The target was an S-protein homolog from Maleae.

Target sequence: MAASSSSLIRNSAFLLVLTFLVTVTSTARYVGALHIDVKLTNDLGAGLNLTVHCKSIEDLGVHVVPYNGFYNFTMDLSFFEVPPHYCQFKWKNVTYPWFLIYDQSRDWNLCRNYCPWSIKQQRLCMRTSNSGATKEHCYTWGS

Starting minibinder: QKLLTPAEAKKNREDIAFLSFLIRKQEARLREVQNGGGTAREELALLRFLVQIRAKRARLRPA

The predicted pose of the binder on its target:
């Protein structure tokens, strides 16, 4: 009998590693397509440009958005965890503190993969349909 | 190591300030989670993020 215990162990370990690698790579490709999009629409009013500066661990840069325009960004859902994102908003001489624009524990069950915000002079609102009905969740500046 | 221009130095200071702010927020949330205000999965995520944020801030030390 030519098959040794070492050969059987090596072949079994090799098959287990191959099976694991195929499963992981297939699952990883499927999961790697998951993204969360945040959209920030300038609803300030005619003639008002909105300056948006969003940051998380990475700086997403400064963007100037005309009235009725938008800025969006995408977050990868690696290991189903996304770091918080903060944005600072400015128009004319108005500047507000960093606002928590995305928080996974707050927002995962509200907007899922698409989080549209309307930026207004008195408040900002996120529109959600994840609960089976369209709702707005509004925050006053400084909250 | 290359010396920073005034504009680069200003951005570096701003980035450090923001990362310090982010650390304070994440540490506050971590305390809430550890006191029963969240899940073990959330706690692990916060610890991983804090490692990344602290490492990035350390790399941005003043010139």
């Amino acid at each position: 009998m030519a098959a040794s215990s070492s050969s059987l162990i090596r072949n079994s370990a090799f098959l287990l590693v191959l099976t694991f690698l195929v499963t992981v790579t297939s699952t990883a490709r499927y999961v790697g397509a998951l993204h969360i999009d945040v959209k920030l629409t300038n609803d300030l009013g005619a003639g008002l440009n909105l300056t948006v500066h969003c940051k998380s661990i990475e700086d997403l840069g400064v963007h100037v958005v005309p009235y009725n325009g938008f800025y969006n960004f995408t977050m990868d859902l690696s290991f189903f965890e996304v770091p918080p994102h903060y944005c600072q908003f400015k128009w004319k001489n108005v500047t507000y503190p960093w606002f928590l624009i995305y928080d996974q524990s707050r927002d995962w069950n509200l907007c899922r993969n698409y989080c549209p915000w309307s930026i207004k002079q008195q408040r900002l609102c996120m529109r959600t349909s994840n609960s089976g009905a369209t709702k707005e969740h509004c925050y006053t500046w400084g909250s | 190591q290359k010396l920073l221009t005034p504009a680069e130095a200003k951005k570096n200071r701003e980035d450090i300030a923001f990362l310090s702010f982010l650390i304070r927020k994440q540490e506050a949330r971590l305390r809430e989670v550890q006191n029963g205000g969240g899940t073990a999965r959330e706690e692990l995520a916060l610890l991983r993020f804090l490692v990344q944020i602290r490492a990035k801030r350390a790399r941005l030390r003043p010139a």

All structures and effects on binding here came from prediction, and none was measured.

The first step put tyrosine in place of Gln26, a residue of the binder's first helix that lay against the target's Pro84. Predicted affinity fell sharply relative to the starting design, which remained the parent sequence. The tyrosine still met Pro84, but the binder's Phe21 lost the target's Trp98, and its Lys25 lost Tyr86. The larger ring may have nudged the helix off those aromatic partners.

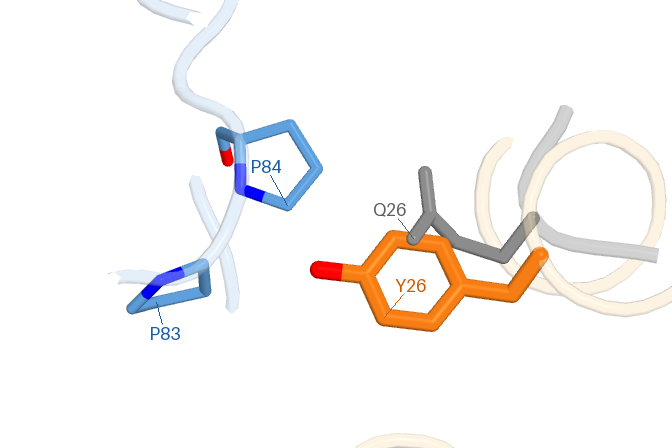
Tyrosine in place of Gln26 near the target's Pro83 and Pro84, with the old side chain gray, the new one orange and target residues blue. The close-ups each come from a single predicted structure, whose polar contacts are dashed; the text follows the consensus of the predictions, so the two can differ.

The next step combined histidine in place of Phe21, tryptophan in place of Arg48 and arginine in place of Phe49. On the target, Phe21 had covered Tyr86 and Trp98, Arg48 had grazed Glu81, and Phe49 had rested on Glu81, Val82 and Pro83. Against the parent sequence, this variant ranked far lower for predicted binding. His21 hydrogen-bonded to Tyr86 but left Trp98, Trp48 found no steady partner, and Arg49 bonded to the Glu81 backbone and kept Pro83 but left Val82. The new polar bonds probably did not repay the lost nonpolar packing.

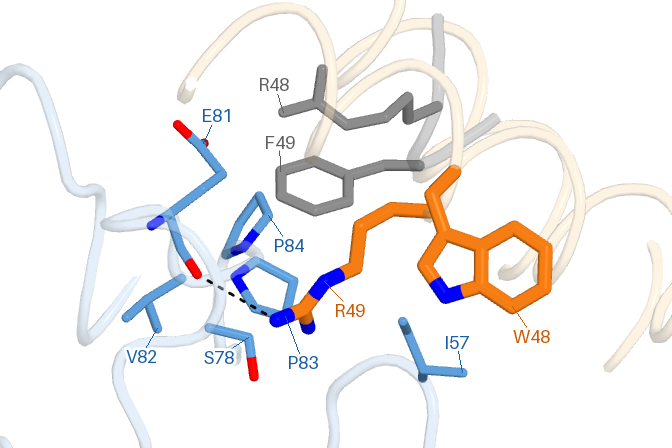
Arginine in place of Phe49 and tryptophan in place of Arg48, beside the target's Ile57 and Glu81 to Pro84.

Then came phenylalanine in place of Leu22, which had touched only the target's Tyr86. Predicted binding went up, and this became the parent sequence. The ring kept Tyr86 and also reached the target's Ser56, Ile57 and Pro84. Elsewhere, the binder's Phe49 gained Pro84, while its Ile53 slipped from Ile57. A broad, flat side chain seemed to bridge two target loops that leucine had not spanned.

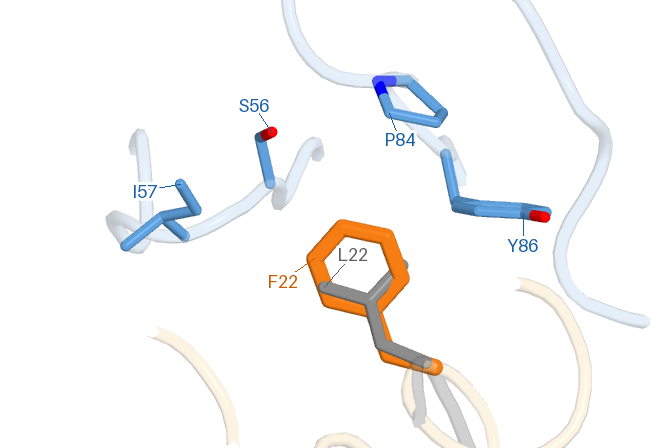
Phenylalanine in place of Leu22, among the target's Ser56, Ile57, Pro84 and Tyr86.

Alanine in place of Leu44 altered a second-helix position with no lasting target contact. The modelled binder was comparable to the parent sequence, and the swap was not kept. Alanine made no contact either, and as a good helix former it presumably cost the fold little.

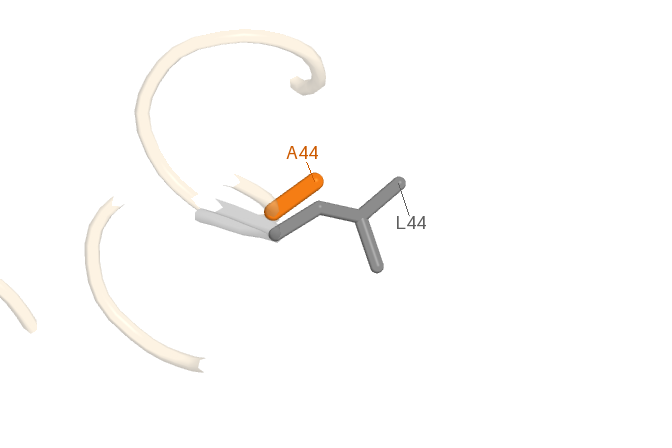
Alanine in place of Leu44, with no target residue near enough to draw.

The following step brought proline in place of Phe18, tryptophan in place of Phe21 and glutamate in place of Arg41. Both phenylalanines had lain on the target's Tyr86 and Trp98, with Phe18 also on Lys55, while Arg41 only brushed Glu81 in this parent. The variant was predicted to underperform the parent sequence badly. It could not be placed reliably on the target. Proline may have disrupted the helix, and glutamate may have repelled Glu81, but the causes could not be separated.

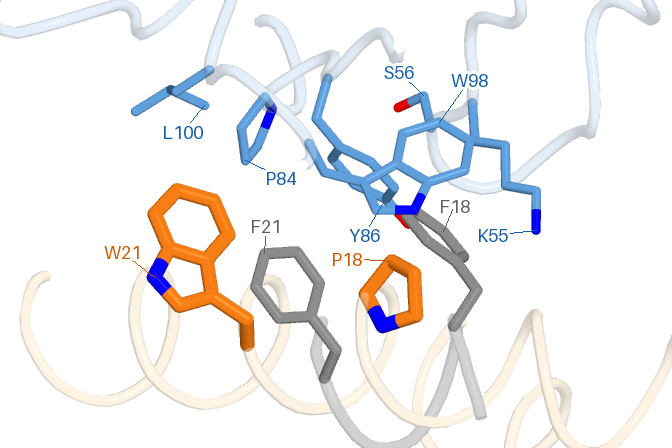
Proline in place of Phe18 and tryptophan in place of Phe21, near the target's Lys55, Tyr86 and Trp98.

Leucine in place of Phe18 came alone, changing the side chain that sat against the target's Lys55, Tyr86 and Trp98. Computed affinity dropped far below that of the parent sequence, and no trustworthy binding mode remained. Since leucine is nonpolar and suits a helix, the site probably needed the size and flat face of the phenyl ring.

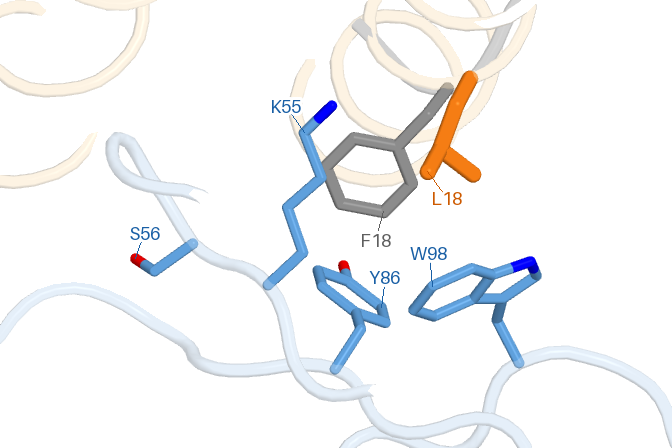
Leucine in place of Phe18, beside the target's Lys55, Ser56, Tyr86 and Trp98.

Next were tyrosine in place of Phe18, tyrosine in place of Phe22 and leucine in place of Arg29. The two rings had flanked the target's Tyr86, whereas Arg29 had no regular partner. Compared with the parent sequence, the variant ranked much lower for predicted binding. Its position on the target was uncertain. An added hydroxyl can be costly in a snug nonpolar site, though no single swap could be blamed.

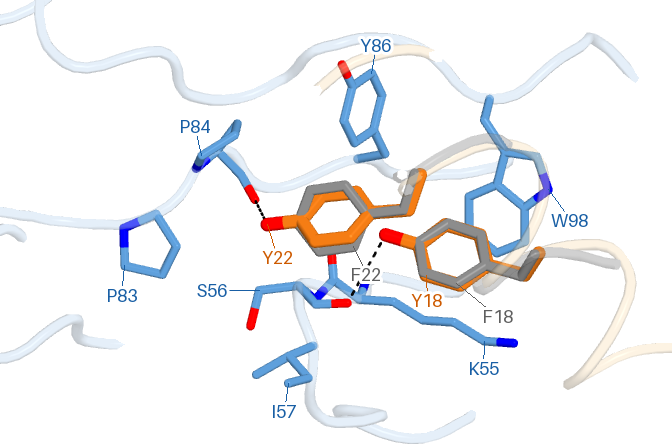
Tyrosines in place of Phe18 and Phe22, around the target's Ile57, Pro84, Tyr86 and Trp98.

Leucine in place of Lys56 changed a second-helix residue that had hydrogen-bonded to the backbone of the target's Ile57 and formed a salt bridge with Glu58. Predicted binding went down, so the parent sequence stayed. Leucine leaned on Ile57 but could form neither polar bond, and the binder's Phe22 lost its own contact with Ile57. This acidic loop apparently preferred a charged hydrogen-bond donor.

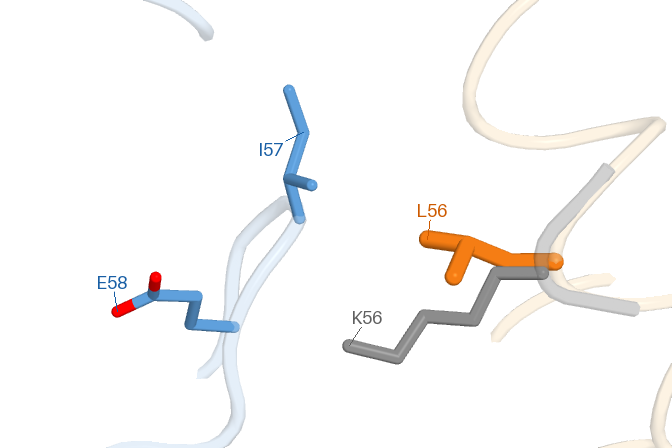
Leucine in place of Lys56, next to the target's Ile57 and Glu58.

Another step introduced glutamine in place of Glu42, glutamine in place of Ala45 and histidine in place of Gln52. The originals had, respectively, skimmed the target's Ser105, sat against Glu81 and lain on Ile57. The result was a much weaker predicted binder than the parent sequence. Gln45 and His52 kept the same partners, Gln42 had none, and the binder's Gln26 lost the target's Pro84. These modest changes did not explain so large a fall.

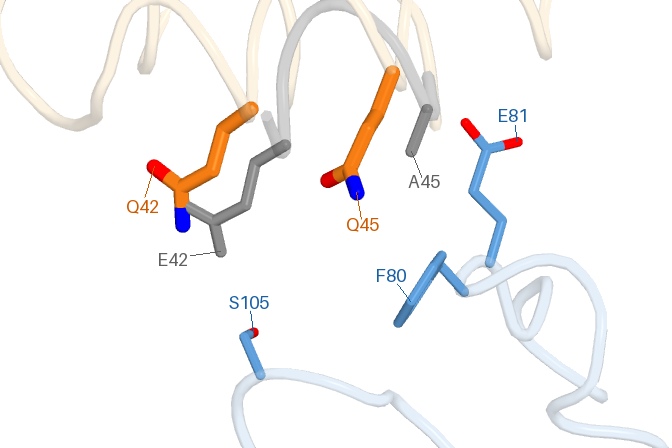
Glutamines in place of Ala45 and Glu42, near the target's Phe80, Glu81 and Ser105.

Tryptophan in place of Phe18 was then joined by histidine in place of Phe22 and aspartate in place of Arg41. The phenylalanines had covered the target from Lys55 to Ile57 and around Tyr86, and the arginine had lightly touched Glu81. The parent sequence was predicted to outbind this variant by a wide margin. No dependable complex emerged. Tryptophan may have been too bulky, histidine too polar, or aspartate unwelcome near Glu81.

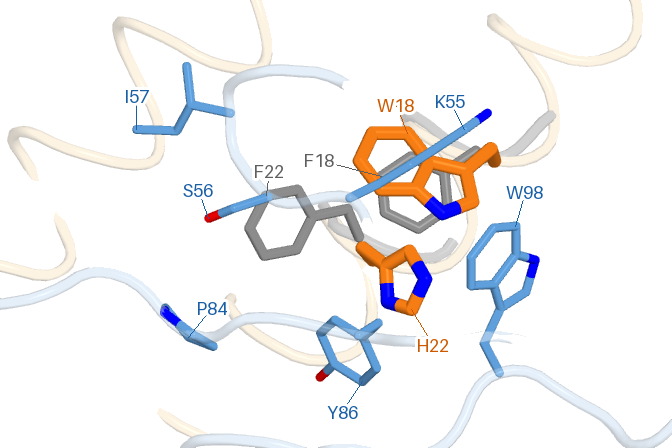
Tryptophan in place of Phe18 and histidine in place of Phe22, superposed on the earlier pose near the target's Ile57, Tyr86 and Trp98.

Glutamine in place of Asp15, glutamine in place of Phe18 and methionine in place of Lys25 all fell on the first helix. Asp15 had paired with the target's Lys55, despite lying near the like-charged Asp59. Phe18 had also met Lys55, and both it and Lys25 had touched Tyr86. Expected affinity decreased steeply relative to the parent sequence, with no settled placement on the target. Removing a salt bridge and a ring together plausibly left little to hold Lys55.

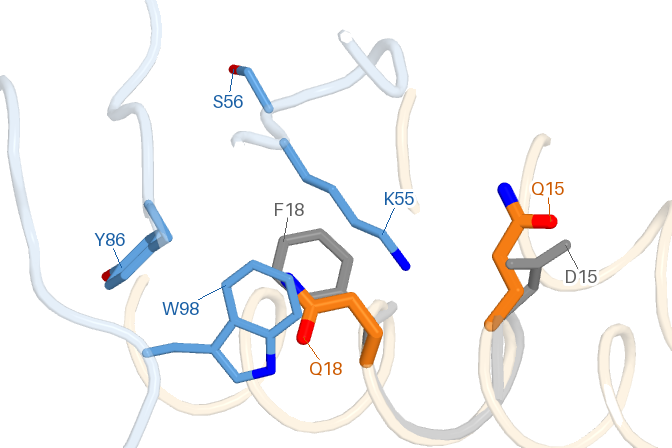
Glutamines in place of Phe18 and Asp15, superposed on the earlier pose beside the target's Lys55, Tyr86 and Trp98.

The next swaps were phenylalanine in place of Lys25, proline in place of Glu42 and tryptophan in place of Phe49. Lys25 had rested on the target's Tyr86, Glu42 had just reached Ser105, and Phe49 had lain along Val82, Pro83 and Pro84. Set beside the parent sequence, the variant ranked far lower for predicted binding. Its docking was too uncertain to read. Proline could have distorted the second helix, or the larger rings could have crowded the interface.

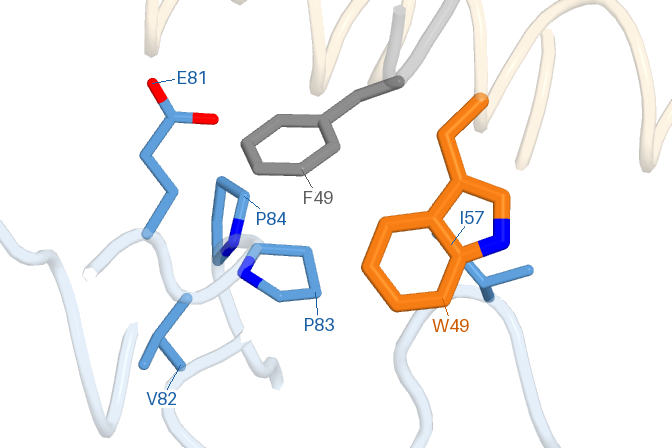
Tryptophan in place of Phe49, superposed on the earlier pose by the target's Ile57 and Glu81 to Pro84.

A further step used histidine in place of Phe22, glutamate in place of Arg29 and tyrosine in place of Phe49. Phe22 had spanned the target's Ser56, Ile57, Pro84 and Tyr86, Arg29 had been free, and Phe49 had covered Val82 to Pro84. Modelled binding declined from that of the parent sequence. His22 retained only Pro84 and Tyr86, and Glu29 stayed free. Tyr49 hydrogen-bonded to Ser56 and the Ile57 backbone and packed against Ile57, Pro83 and Pro84, while the binder's Gln52 lost Ile57. Thinner packing at position 22 may have outweighed those bonds, but tyrosine was never tried alone here.

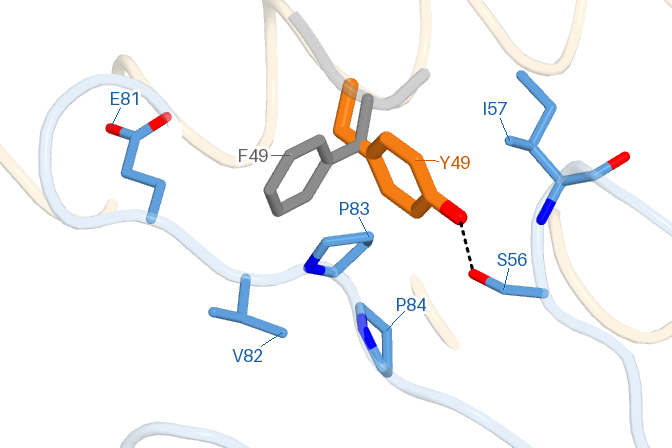
Tyrosine in place of Phe49, among the target's Ser56, Ile57 and Glu81 to Pro84.

Methionine in place of Lys25 was then made by itself, where lysine had lain across the target's Tyr86. The predicted binder was on a par with the parent sequence, which was retained. Methionine touched the same ring, suggesting that the long, flexible chain mattered more than its charge. This swap was therefore unlikely to have caused the earlier fall when it accompanied the glutamines at 15 and 18.

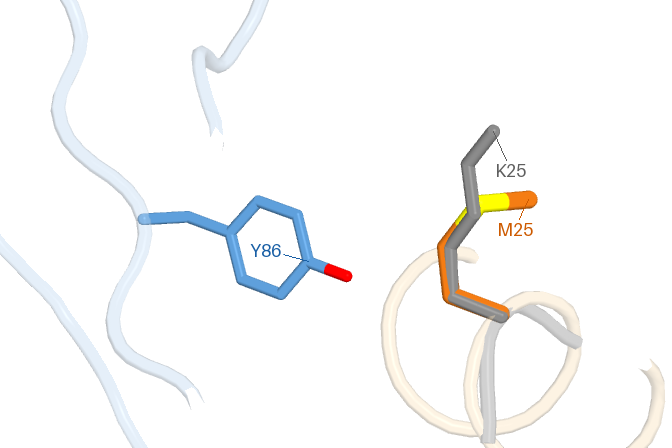
Methionine in place of Lys25, against the target's Tyr86.

Then followed arginine in place of Phe18, leucine in place of Lys25 and glutamine in place of Ile53. Phe18 had contacted the target's Lys55, Tyr86 and Trp98, Lys25 had shared Tyr86, and Ile53 had scarcely reached Ile57. In prediction, the variant fell well short of the parent sequence and had no convincing bound position. Arginine would have put positive charge beside Lys55, although loss of the phenyl ring might have been enough.

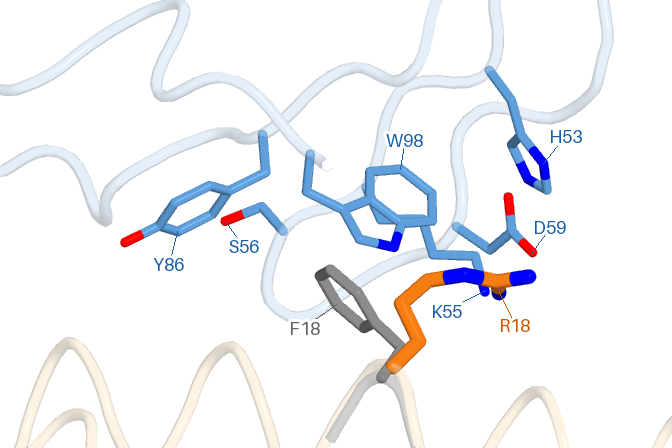
Arginine in place of Phe18, superposed on the earlier pose near the target's Lys55, Asp59, Tyr86 and Trp98.

Methionine in place of Gln1, isoleucine in place of Leu46 and alanine in place of Pro62 changed the binder's N-terminus and second helix, at positions without stable target contacts. Predicted affinity increased relative to the parent sequence, and all three swaps were kept. None of the new residues engaged the target steadily, so the contacts did not explain the gain. An effect on the binder's own fold was possible, but no swap was isolated.

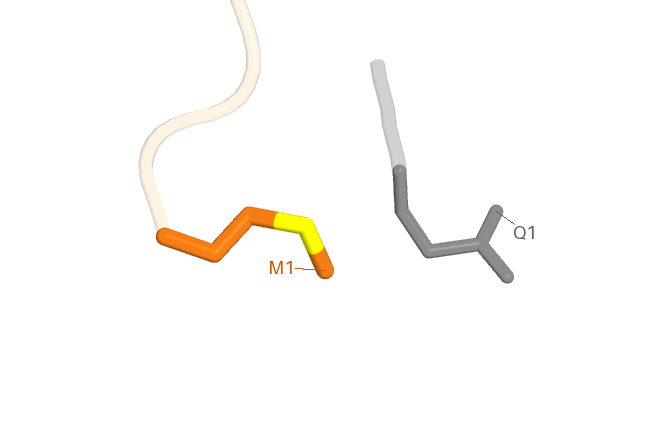
Methionine in place of Gln1, with the two binders superposed and no target residue near enough to draw.

That variant was the best of the run, carrying Met1, Phe22, Ile46 and Ala62. It had a confidently modelled interface and was predicted to bind better than the starting design.

Final sequence: MKLLTPAEAKKNREDIAFLSFFIRKQEARLREVQNGGGTAREELAILRFLVQIRAKRARLRAA

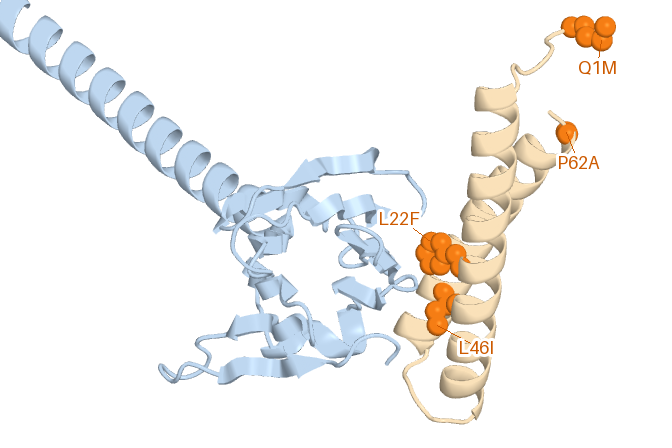
The final complex, with the target pale blue, the binder pale orange and side chains that differ from the start as orange spheres.

The predictions favored a binder with an aromatic core. Phe18 and Phe21 covered the target's Tyr86 and Trp98, Phe22 linked Tyr86 to Ser56, Ile57 and Pro84, and Phe49 followed the loop from Glu81 to Pro84. The evidence was firmest at binder positions 18 and 22, where phenylalanine beat leucine in single swaps. Position 25 accepted a long, flexible chain with or without charge.

Around that core, the models favored complementary charges. The binder's Lys56 paired with the target's Glu58 and the Ile57 backbone, and lost ground in prediction when replaced by leucine. Its Lys11, Asp15 and Arg41 paired with the target's Asp59, Lys55 and Glu81, respectively, though none was tested alone. The predictions argued against tyrosine at binder position 26, uncharged leucine at 56 and every replacement tried for Phe18. Less certainly, since those swaps came in groups, they also discouraged polar substitutes for the other core rings and prolines within the contacting helices.